# Reworking a nanobody against an Actinomadura DUF7674 protein

The surface covered by this nanobody was a mostly helical patch on a DUF7674 family protein from Actinomadura. One stretch presented tryptophan and leucine side chains among acidic residues, and a neighboring stretch added tyrosine and arginines.

Target sequence: MVGELAHAQLIPMLVEAVPEFWSIYLDDVDDDGEPLTHVLFGVDLTPYVLDAHQRGRSELVQRCLTFFEHVLTVGDKRSREVIVTSFVYQVGPWDPEMASFISQWPPALAESARQQGWSGTS

Starting nanobody (VHH) sequence: DVQLVESGGGLVQAGGSLRLSCAASGFTFSSDNMYWGRQAPGKGREWVSGINKGGSTTAYASSVKGRFTISRDNAKNTLYLQMNNLKPEDTALYYCVKEDPDLPPSLRGFDEYMYWGQGTQVTVSS

Backbone model:
Amino acid sequence: MVGELAHAQLIPMLVEAVPEFWSIYLDDVDDDGEPLTHVLFGVDLTPYVLDAHQRGRSELVQRCLTFFEHVLTVGDKRSREVIVTSFVYQVGPWDPEMASFISQWPPALAESARQQGWSGTS
Amino acid sequence: DVQLVESGGGLVQAGGSLRLSCAASGFTFSSDNMYWGRQAPGKGREWVSGINKGGSTTAYASSVKGRFTISRDNAKNTLYLQMNNLKPEDTALYYCVKEDPDLPPSLRGFDEYMYWGQGTQVTVSS
Repeated sequence: MVGELAHAQLIPMLVEAVPEFWSIYLDDVDDDGEPLTHVLFGVDLTPYVLDAHQRGRSELVQRCLTFFEHVLTVGDKRSREVIVTSFVYQVGPWDPEMASFISQWPPALAESARQQGWSGTS
Repeated sequence: DVQLVESGGGLVQAGGSLRLSCAASGFTFSSDNMYWGRQAPGKGREWVSGINKGGSTTAYASSVKGRFTISRDNAKNTLYLQMNNLKPEDTALYYCVKEDPDLPPSLRGFDEYMYWGQGTQVTVSS
């Protein structure tokens, strides 16, 4: 039965949605195998997204946010925790300088940001 | 001068197999991640598969995973794509692609900073 996004599918679905990340993924993996998802997302993906935002790459950023929203909506608990801890937390929702960026976020991402200190506007 | 020369394309019936090759020159092949891309008629370019410098880690688009295998031979400066169980949807011009390994992470993965070969045509008939 096709249903909940399993944690094992997290990286395959990321690179399908955001093929631009393949280069970073291929450089950052150990020769021994697959990286820890929290490390890949927190150390590599989140800074990539923030830099894309700073450079005005809105289409790329939107695809990333849409993917994260999808994971929060249909992902298993482990996958959702990767997004919450390695993206939302790492962006820094309590930081006023991030408020305008977070105001663009889809509903599940925005709610996660509120739960982690974003003061919010709607 | 960077040169990427693809070969091995052709006409094949659905369910068939093809093996694409890409002869690389003008750079240190073993220092670069390598990719296959494709462009189907009337569609934009899409990523098919990627492989890291040493060949130990690979990635695939979901549409080809389990059917296509990327590999490289760094001694021969050659990239390969083994394509099995081909479908009409796989009909496209297939490109060998490289990226400058010294690009900052934020510039990686963009077409404007990638080198694309001339392509080799794969046509899958029903």

All structures and binding effects described here came from computation, and none was measured. Residues are numbered sequentially along each chain, not by an antibody scheme.

In the starting model, binder Y35, W47 and A59 lay against target W22, while binder N33, Y35, N52 and T57 surrounded target L26. Binder K53 and R108 formed salt bridges with target D27, and CDR3 reached across to target Y48, D51, R57 and L60. This design served as the current lead until a replacement improved on it.

## Step 1: F110I

Under F110I, the predicted affinity did not move appreciably. In CDR3, the phenylalanine had rested against target R57 and L60, whereas isoleucine reached only R57. A smaller hydrophobic side chain appeared adequate in this background, but it brought no advantage, and F110 stayed.

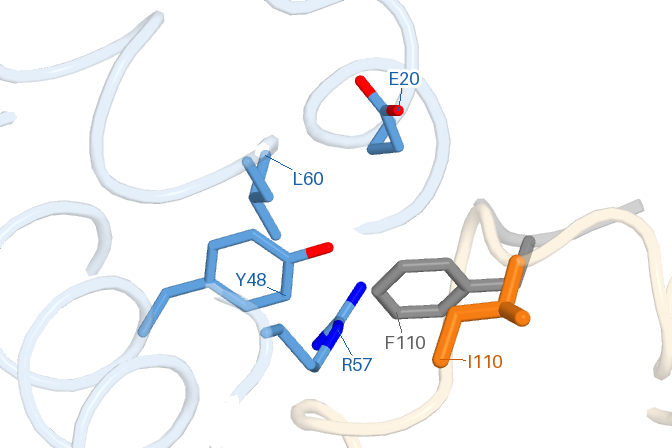
F110I beside target E20, Y48, R57 and L60, with the old side chain in gray, the new one in orange and target residues in blue. Only one of the repeated predictions is pictured each time, with dashes for its possible hydrogen bonds; only those that persist from model to model count as bonds in the text.

## Step 2: Y35H+N52K

The outcome of Y35H+N52K was a strongly destabilized complex in the prediction. Binder Y35 in CDR1 had covered target W22, S23 and L26, and binder N52 in CDR2 had also met L26. The variant could not be placed reliably on the target. Shrinking the aromatic side chain or putting a charge beside the leucine might have spoiled the fit, but the two effects were not separated. Neither replacement was kept.

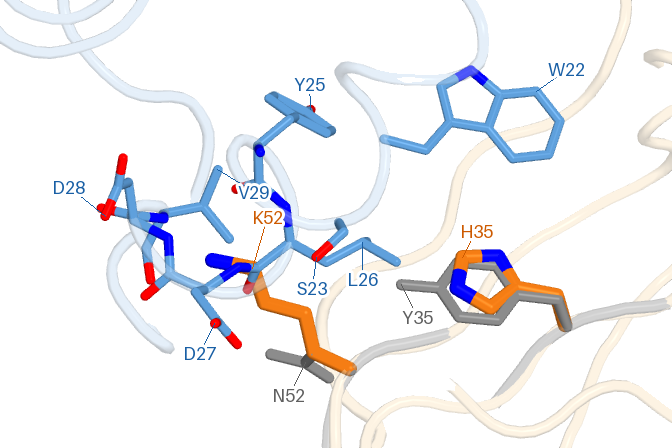
Y35H+N52K laid onto the earlier design's pose, near target W22, S23, L26 and D27.

## Step 3: R108S

For R108S, the computed call was far worse. The CDR3 arginine had lain against target S23, paired with target D27 and made a backbone hydrogen bond to target Y48. With serine, no dependable binding arrangement emerged. A short, neutral side chain cannot form that salt bridge, which suggested that reach and positive charge mattered here. R108 was retained.

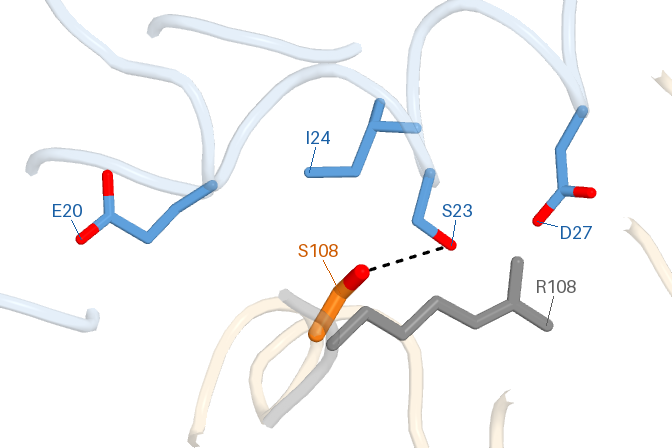
R108S with target E20, S23, I24 and D27.

## Step 4: D111T

Engineered into the current lead, D111T greatly tightened predicted binding. Neither aspartate nor threonine at this CDR3 position held a consistent contact with the target, so direct contacts did not explain the gain. Elsewhere, binder R108 gained hydrogen bonds to target S23, including its backbone, while binder Y35 lost its packing there. Removing a negative charge may have suited the acidic target surface or helped the loop settle. D111T was carried forward.

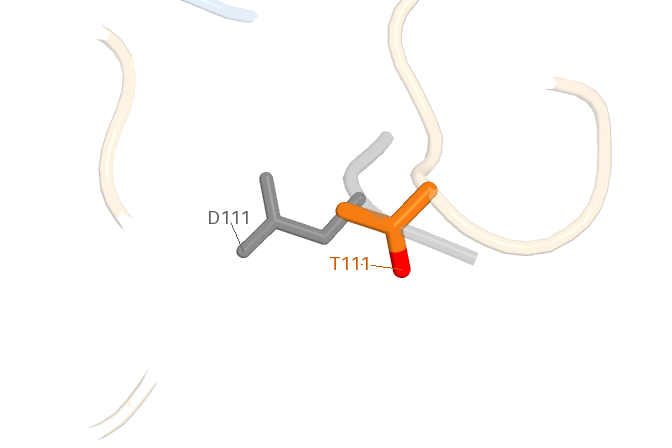
D111T, with no target residue close enough to be drawn.

## Step 5: S56N

Judged against the current lead, S56N conferred no clear change in modelled binding. The CDR2 serine had no stable partner, and asparagine only grazed target V29. Binder N52 and K53 also came to rest on target D30, but these additions brought no evident benefit. The replacement was set aside.

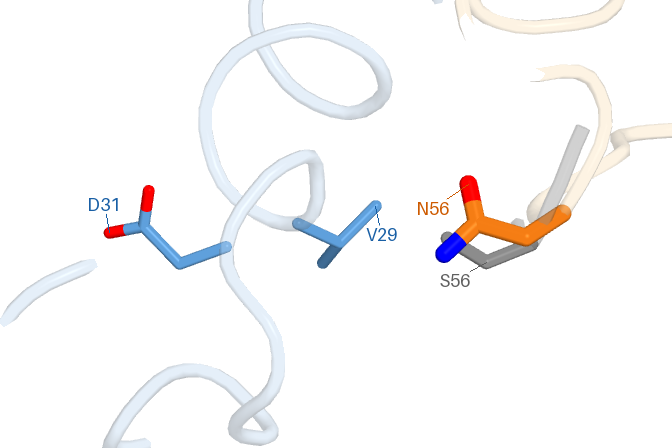
S56N near target V29 and D31.

## Step 6: P105S+E112S

P105S+E112S, applied to the current lead, yielded a much looser predicted binder. In CDR3, P105 had brushed target I24 and Y48, and serine kept only the faint touch on Y48. Binder E112 had been marginally in contact with target R57, which serine no longer reached. Such small contact changes hardly accounted for so large a drop. Loss of proline's rigidity or of glutamate's attraction to the arginine could have contributed, but neither was isolated. The pair was discarded.

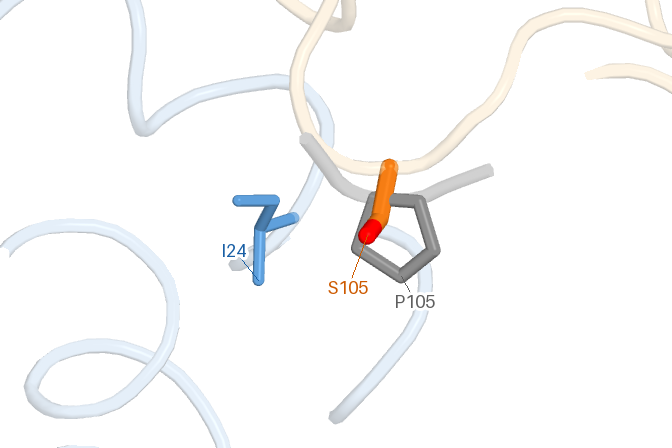
P105S beside target I24.

## Step 7: F110L

Under F110L, the expected affinity moved downward. In the current lead, the CDR3 phenylalanine now lay against target E20, Y48, R57 and L60, and leucine retained only R57. The broad ring probably spanned this site better than a branched side chain. Isoleucine had been tolerated in step 1, but that was before D111T, when the ring had less packing to lose. F110 remained.

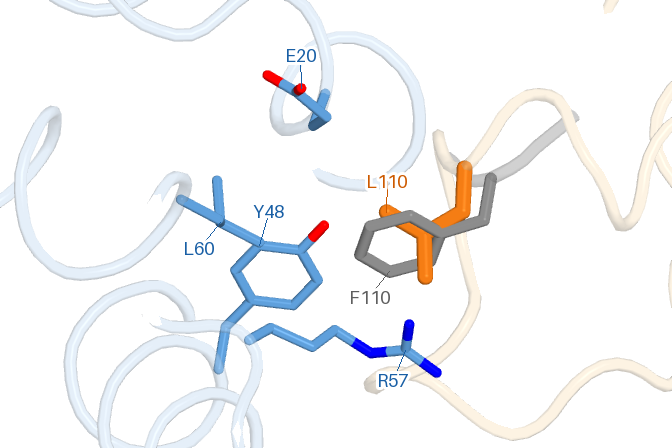
F110L among target E20, Y48, R57 and L60.

## Step 8: S56V+A59V

The modelled outcome of S56V+A59V was a more stable complex. Binder position 56 in CDR2 held no lasting contact before or after. At binder position 59, alanine had met only target W22, while valine extended to V15, Y25 and L26 as well. Binder Y35 regained its packing on target S23, and binder N52 and K53 settled against target D30.

The extra methyl groups of V59 seemed to fill a hydrophobic recess, although this paired change alone could not assign the credit. Both replacements joined D111T in the current lead.

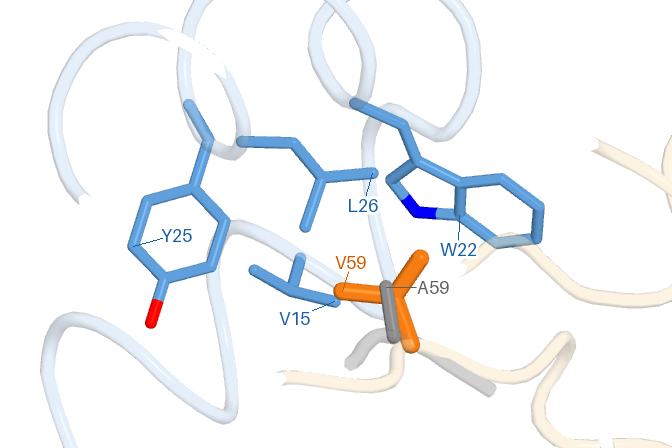
A59V with target V15, W22, Y25 and L26.

## Step 9: G50S

For G50S, the predicted call was far worse. This CDR2 glycine had sat in light contact with target W22 and L26, and the serine variant had no trustworthy placement. Glycine has no side chain, so its sparse contacts may have concealed a tight space where even a small polar group interfered. G50 was kept.

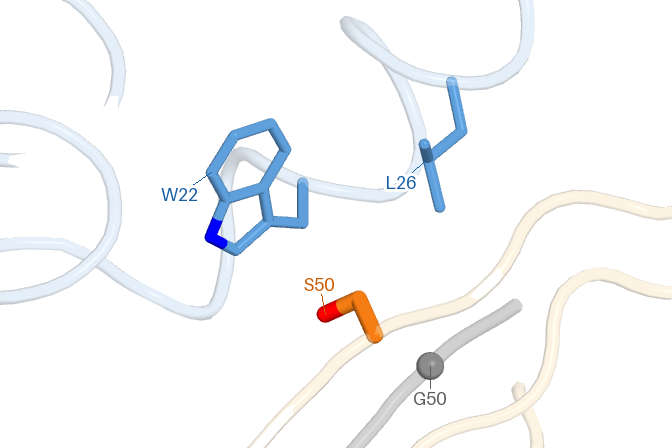
G50S facing target W22 and L26.

## Step 10: L107R

Built into the current lead, L107R roughly preserved computed binding. The CDR3 leucine had skimmed target R55 and R57, whereas arginine found no regular partner, perhaps turning away from those like charges. Neighboring binder S106 shifted its packing from target D51 to R55. The leucine's light contacts appeared dispensable, and the current lead stood.

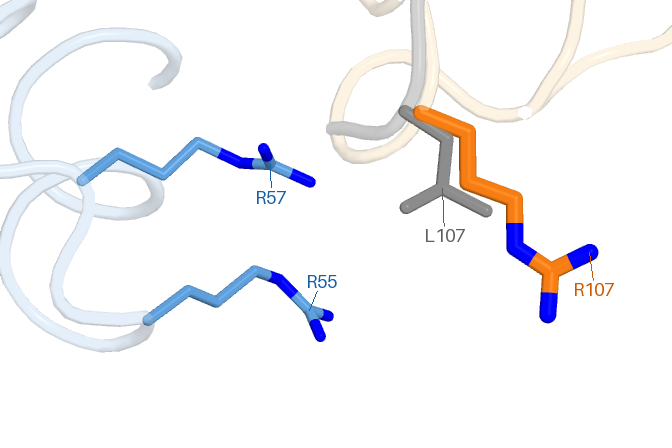
L107R near target R55 and R57.

## Step 11: G50E

Compared with the current lead, G50E conferred sharply diminished predicted binding. Where glycine had fitted close to target W22 and L26, glutamate left the model without a credible docking arrangement. It would have brought both bulk and charge to a hydrophobic spot. Since neutral serine had also fared badly, lack of room was the simpler inference. The replacement was dropped.

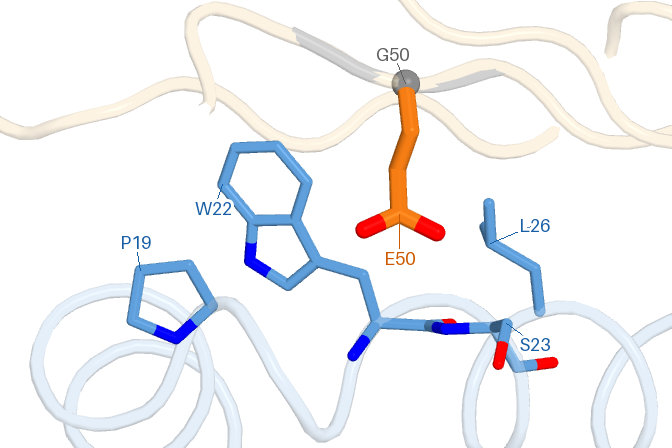
G50E laid onto the earlier design's pose, with target P19, W22, S23 and L26.

## Step 12: E99D

E99D, applied to this nanobody, yielded a binder predicted to be about equivalent to the current lead. The shorter CDR3 acid kept the hydrogen bond to target S23, though its charge lay close to that of target D27, and binder R108 lost its packing on target I24. Preserving the hydrogen bond may have been sufficient. E99 stayed in place.

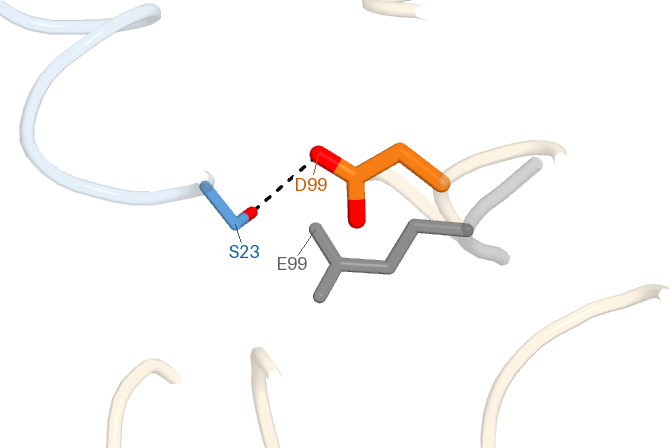
E99D beside target S23.

## Step 13: R108K

Under R108K, the computed affinity stayed about level. Lysine reproduced the arginine's packing on target I24, its salt bridge with D27 and its backbone hydrogen bond to Y48. Together with the serine result, this implied that the site needed a long, positively charged side chain, with no special requirement for arginine. The current lead kept R108.

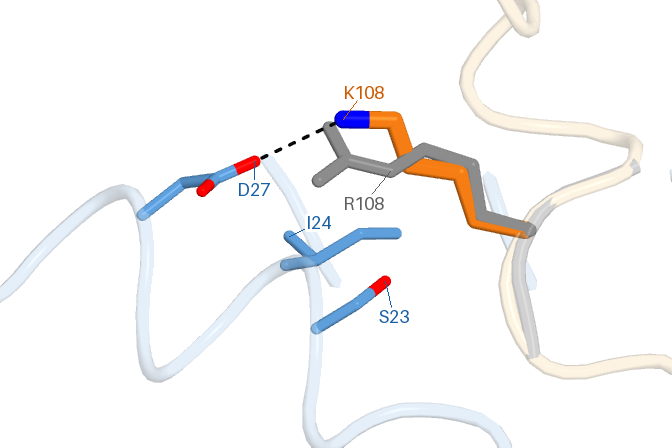
R108K with target S23, I24 and D27.

## Step 14: P105A+G109D

The predicted outcome of P105A+G109D was a destabilized complex. Locally, both CDR3 changes looked productive. Alanine packed against target I24, which proline had only grazed. Binder G109 had lightly touched target E20, S23 and Y48, while aspartate pressed on E20, hydrogen-bonded to Y48 and formed a salt bridge with R57. Binder K53 also gained a salt bridge to target D27.

However, binder S106 lost its hydrogen bond to target R55, binder R108 lost its hold on target I24 and Y48, and binder E99 approached the like charge of target D27. The new contacts apparently came at the expense of the loop's existing fit, though either replacement could have been responsible. Neither was adopted.

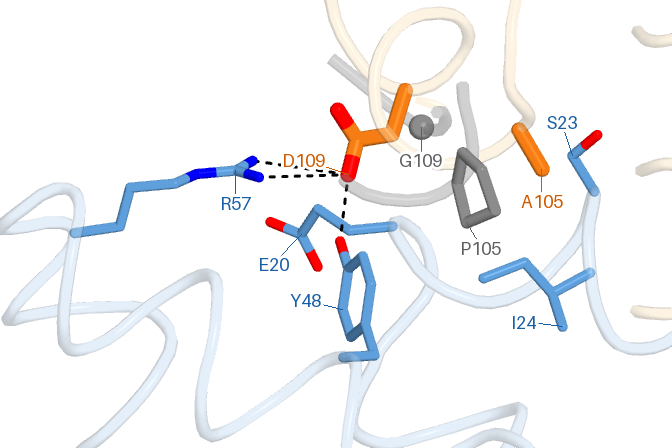
P105A+G109D with target E20, S23, I24, Y48 and R57.

## Step 15: G109N

For G109N, the modelled call was worse. Asparagine turned glycine's glancing contacts into packing on target E20 and S23, with a hydrogen bond to the S23 backbone, and binder L107 gained packing on target R55. Yet binder S106 again lost its bond to target R55, binder R108 left target I24, and binder E99 neared target D27. Binder Y35 also slipped off target S23. The recurring pattern suggested that a side chain at position 109 displaced the loop. Glycine was retained.

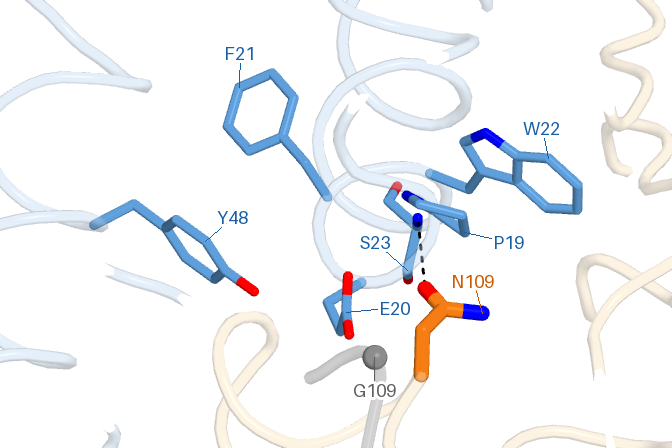
G109N near target E20, W22, S23 and Y48.

## Step 16: V59A

Introduced into the current lead, V59A loosened predicted binding. Alanine kept target W22 but gave up V15, Y25 and L26. Packing of binder Y35 on target S23 and of binder N52 on target D30 also disappeared. Because V56 was still present, this reversal isolated position 59 and supported its valine as a source of the gain in step 8. V59 stayed.

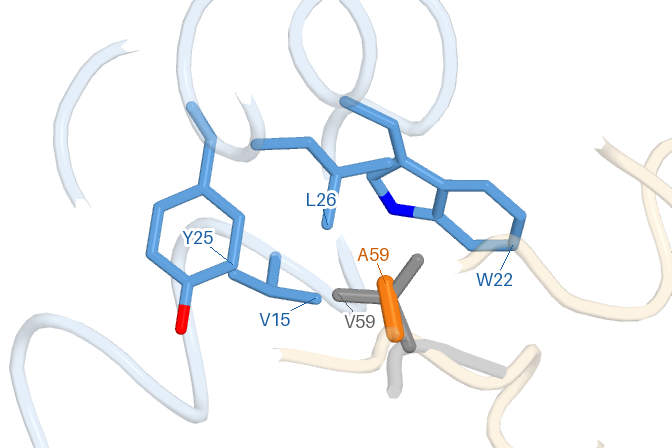
V59A against target V15, W22, Y25 and L26.

## Step 17: V59A+L107R

Judged against the current lead, V59A+L107R conferred diminished binding in the model. Alanine again reached only target W22, and arginine gave up the leucine's slight contacts with target R55 and R57. Binder N52 traded its interactions with target D30 for a hydrogen bond to the backbone of target V29. Binder Y35 lost target S23, while binder S106 gained packing on target R55. Given the two single replacements, the smaller side chain at position 59 was the likely cause. The pair was not kept.

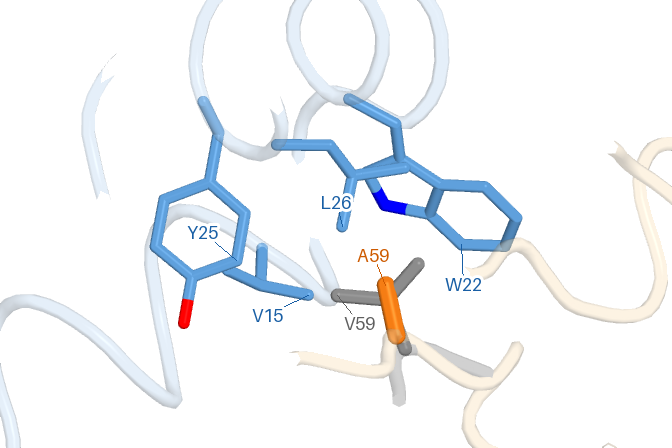
The V59A replacement of the pair, with target V15, W22, Y25 and L26.

## Step 18: N33H

N33H yielded a binder expected to be on a par with the current lead. The CDR1 asparagine had rested on target L26 and hydrogen-bonded to D27. Histidine kept both interactions and added packing on D27 and a bond to its backbone. Meanwhile, binder N52 and K53 lost packing on target D30, and binder V59 lost target L26. Gains and losses may have cancelled, and N33 remained.

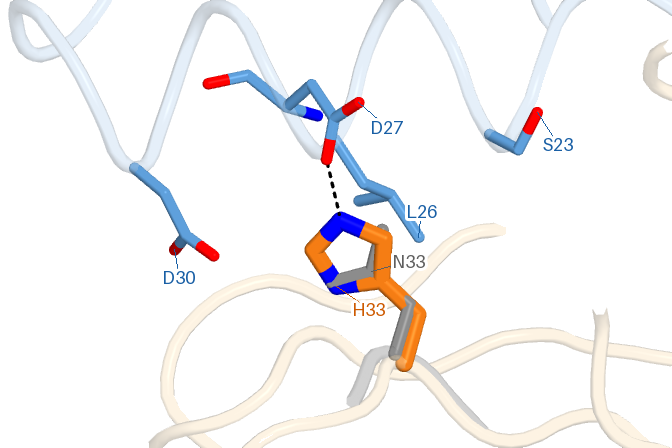
N33H near target S23, L26, D27 and D30.

## The resulting design

The best design overall was the one reached in step 8, carrying S56V+A59V+D111T. It was predicted to bind far better than the starting nanobody, and its interface was modelled with confidence.

Final sequence: DVQLVESGGGLVQAGGSLRLSCAASGFTFSSDNMYWGRQAPGKGREWVSGINKGGVTTVYASSVKGRFTISRDNAKNTLYLQMNNLKPEDTALYYCVKEDPDLPPSLRGFTEYMYWGQGTQVTVSS

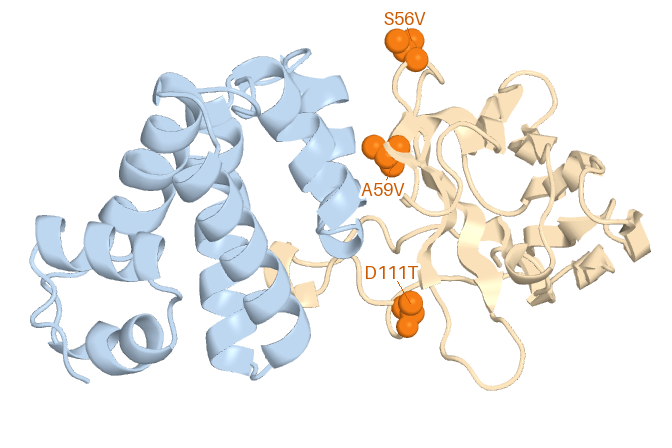
The whole final complex, with the target in pale blue, the binder in pale orange and the side chains changed by S56V+A59V+D111T as orange spheres.

## What the predictions favored on this target

Around target W22 and L26, the predictions favored close hydrophobic packing. Binder Y35 and W47 supplied aromatic surfaces, and valine at binder position 59 outperformed alanine, probably by also reaching target V15, Y25 and L26. Binder position 50 favored glycine, with both serine and glutamate strongly disfavored.

Polar contacts bordered this patch. Binder position 108 called for a long positive side chain, arginine or lysine, facing target D27. Either acid at binder position 99 could hydrogen-bond to target S23, and asparagine or histidine at binder position 33 could do so to target D27. The final model also paired binder N52 with target D30, binder K65 with target E16, binder S106 with target R55 and binder E112 with target R57, although none of these binder positions was tested alone.

In CDR3, the predictions strongly favored threonine over aspartate at position 111, despite its lack of steady target contact. With that threonine present, phenylalanine was preferred to leucine at position 110, and glycine to asparagine at position 109. The changes to avoid were adding side chains at binder G50 or G109, stripping reach and charge from position 108, shrinking V59, and the paired replacements involving Y35 or P105. Extra local contacts were no guarantee of better predicted binding when neighboring residues lost theirs.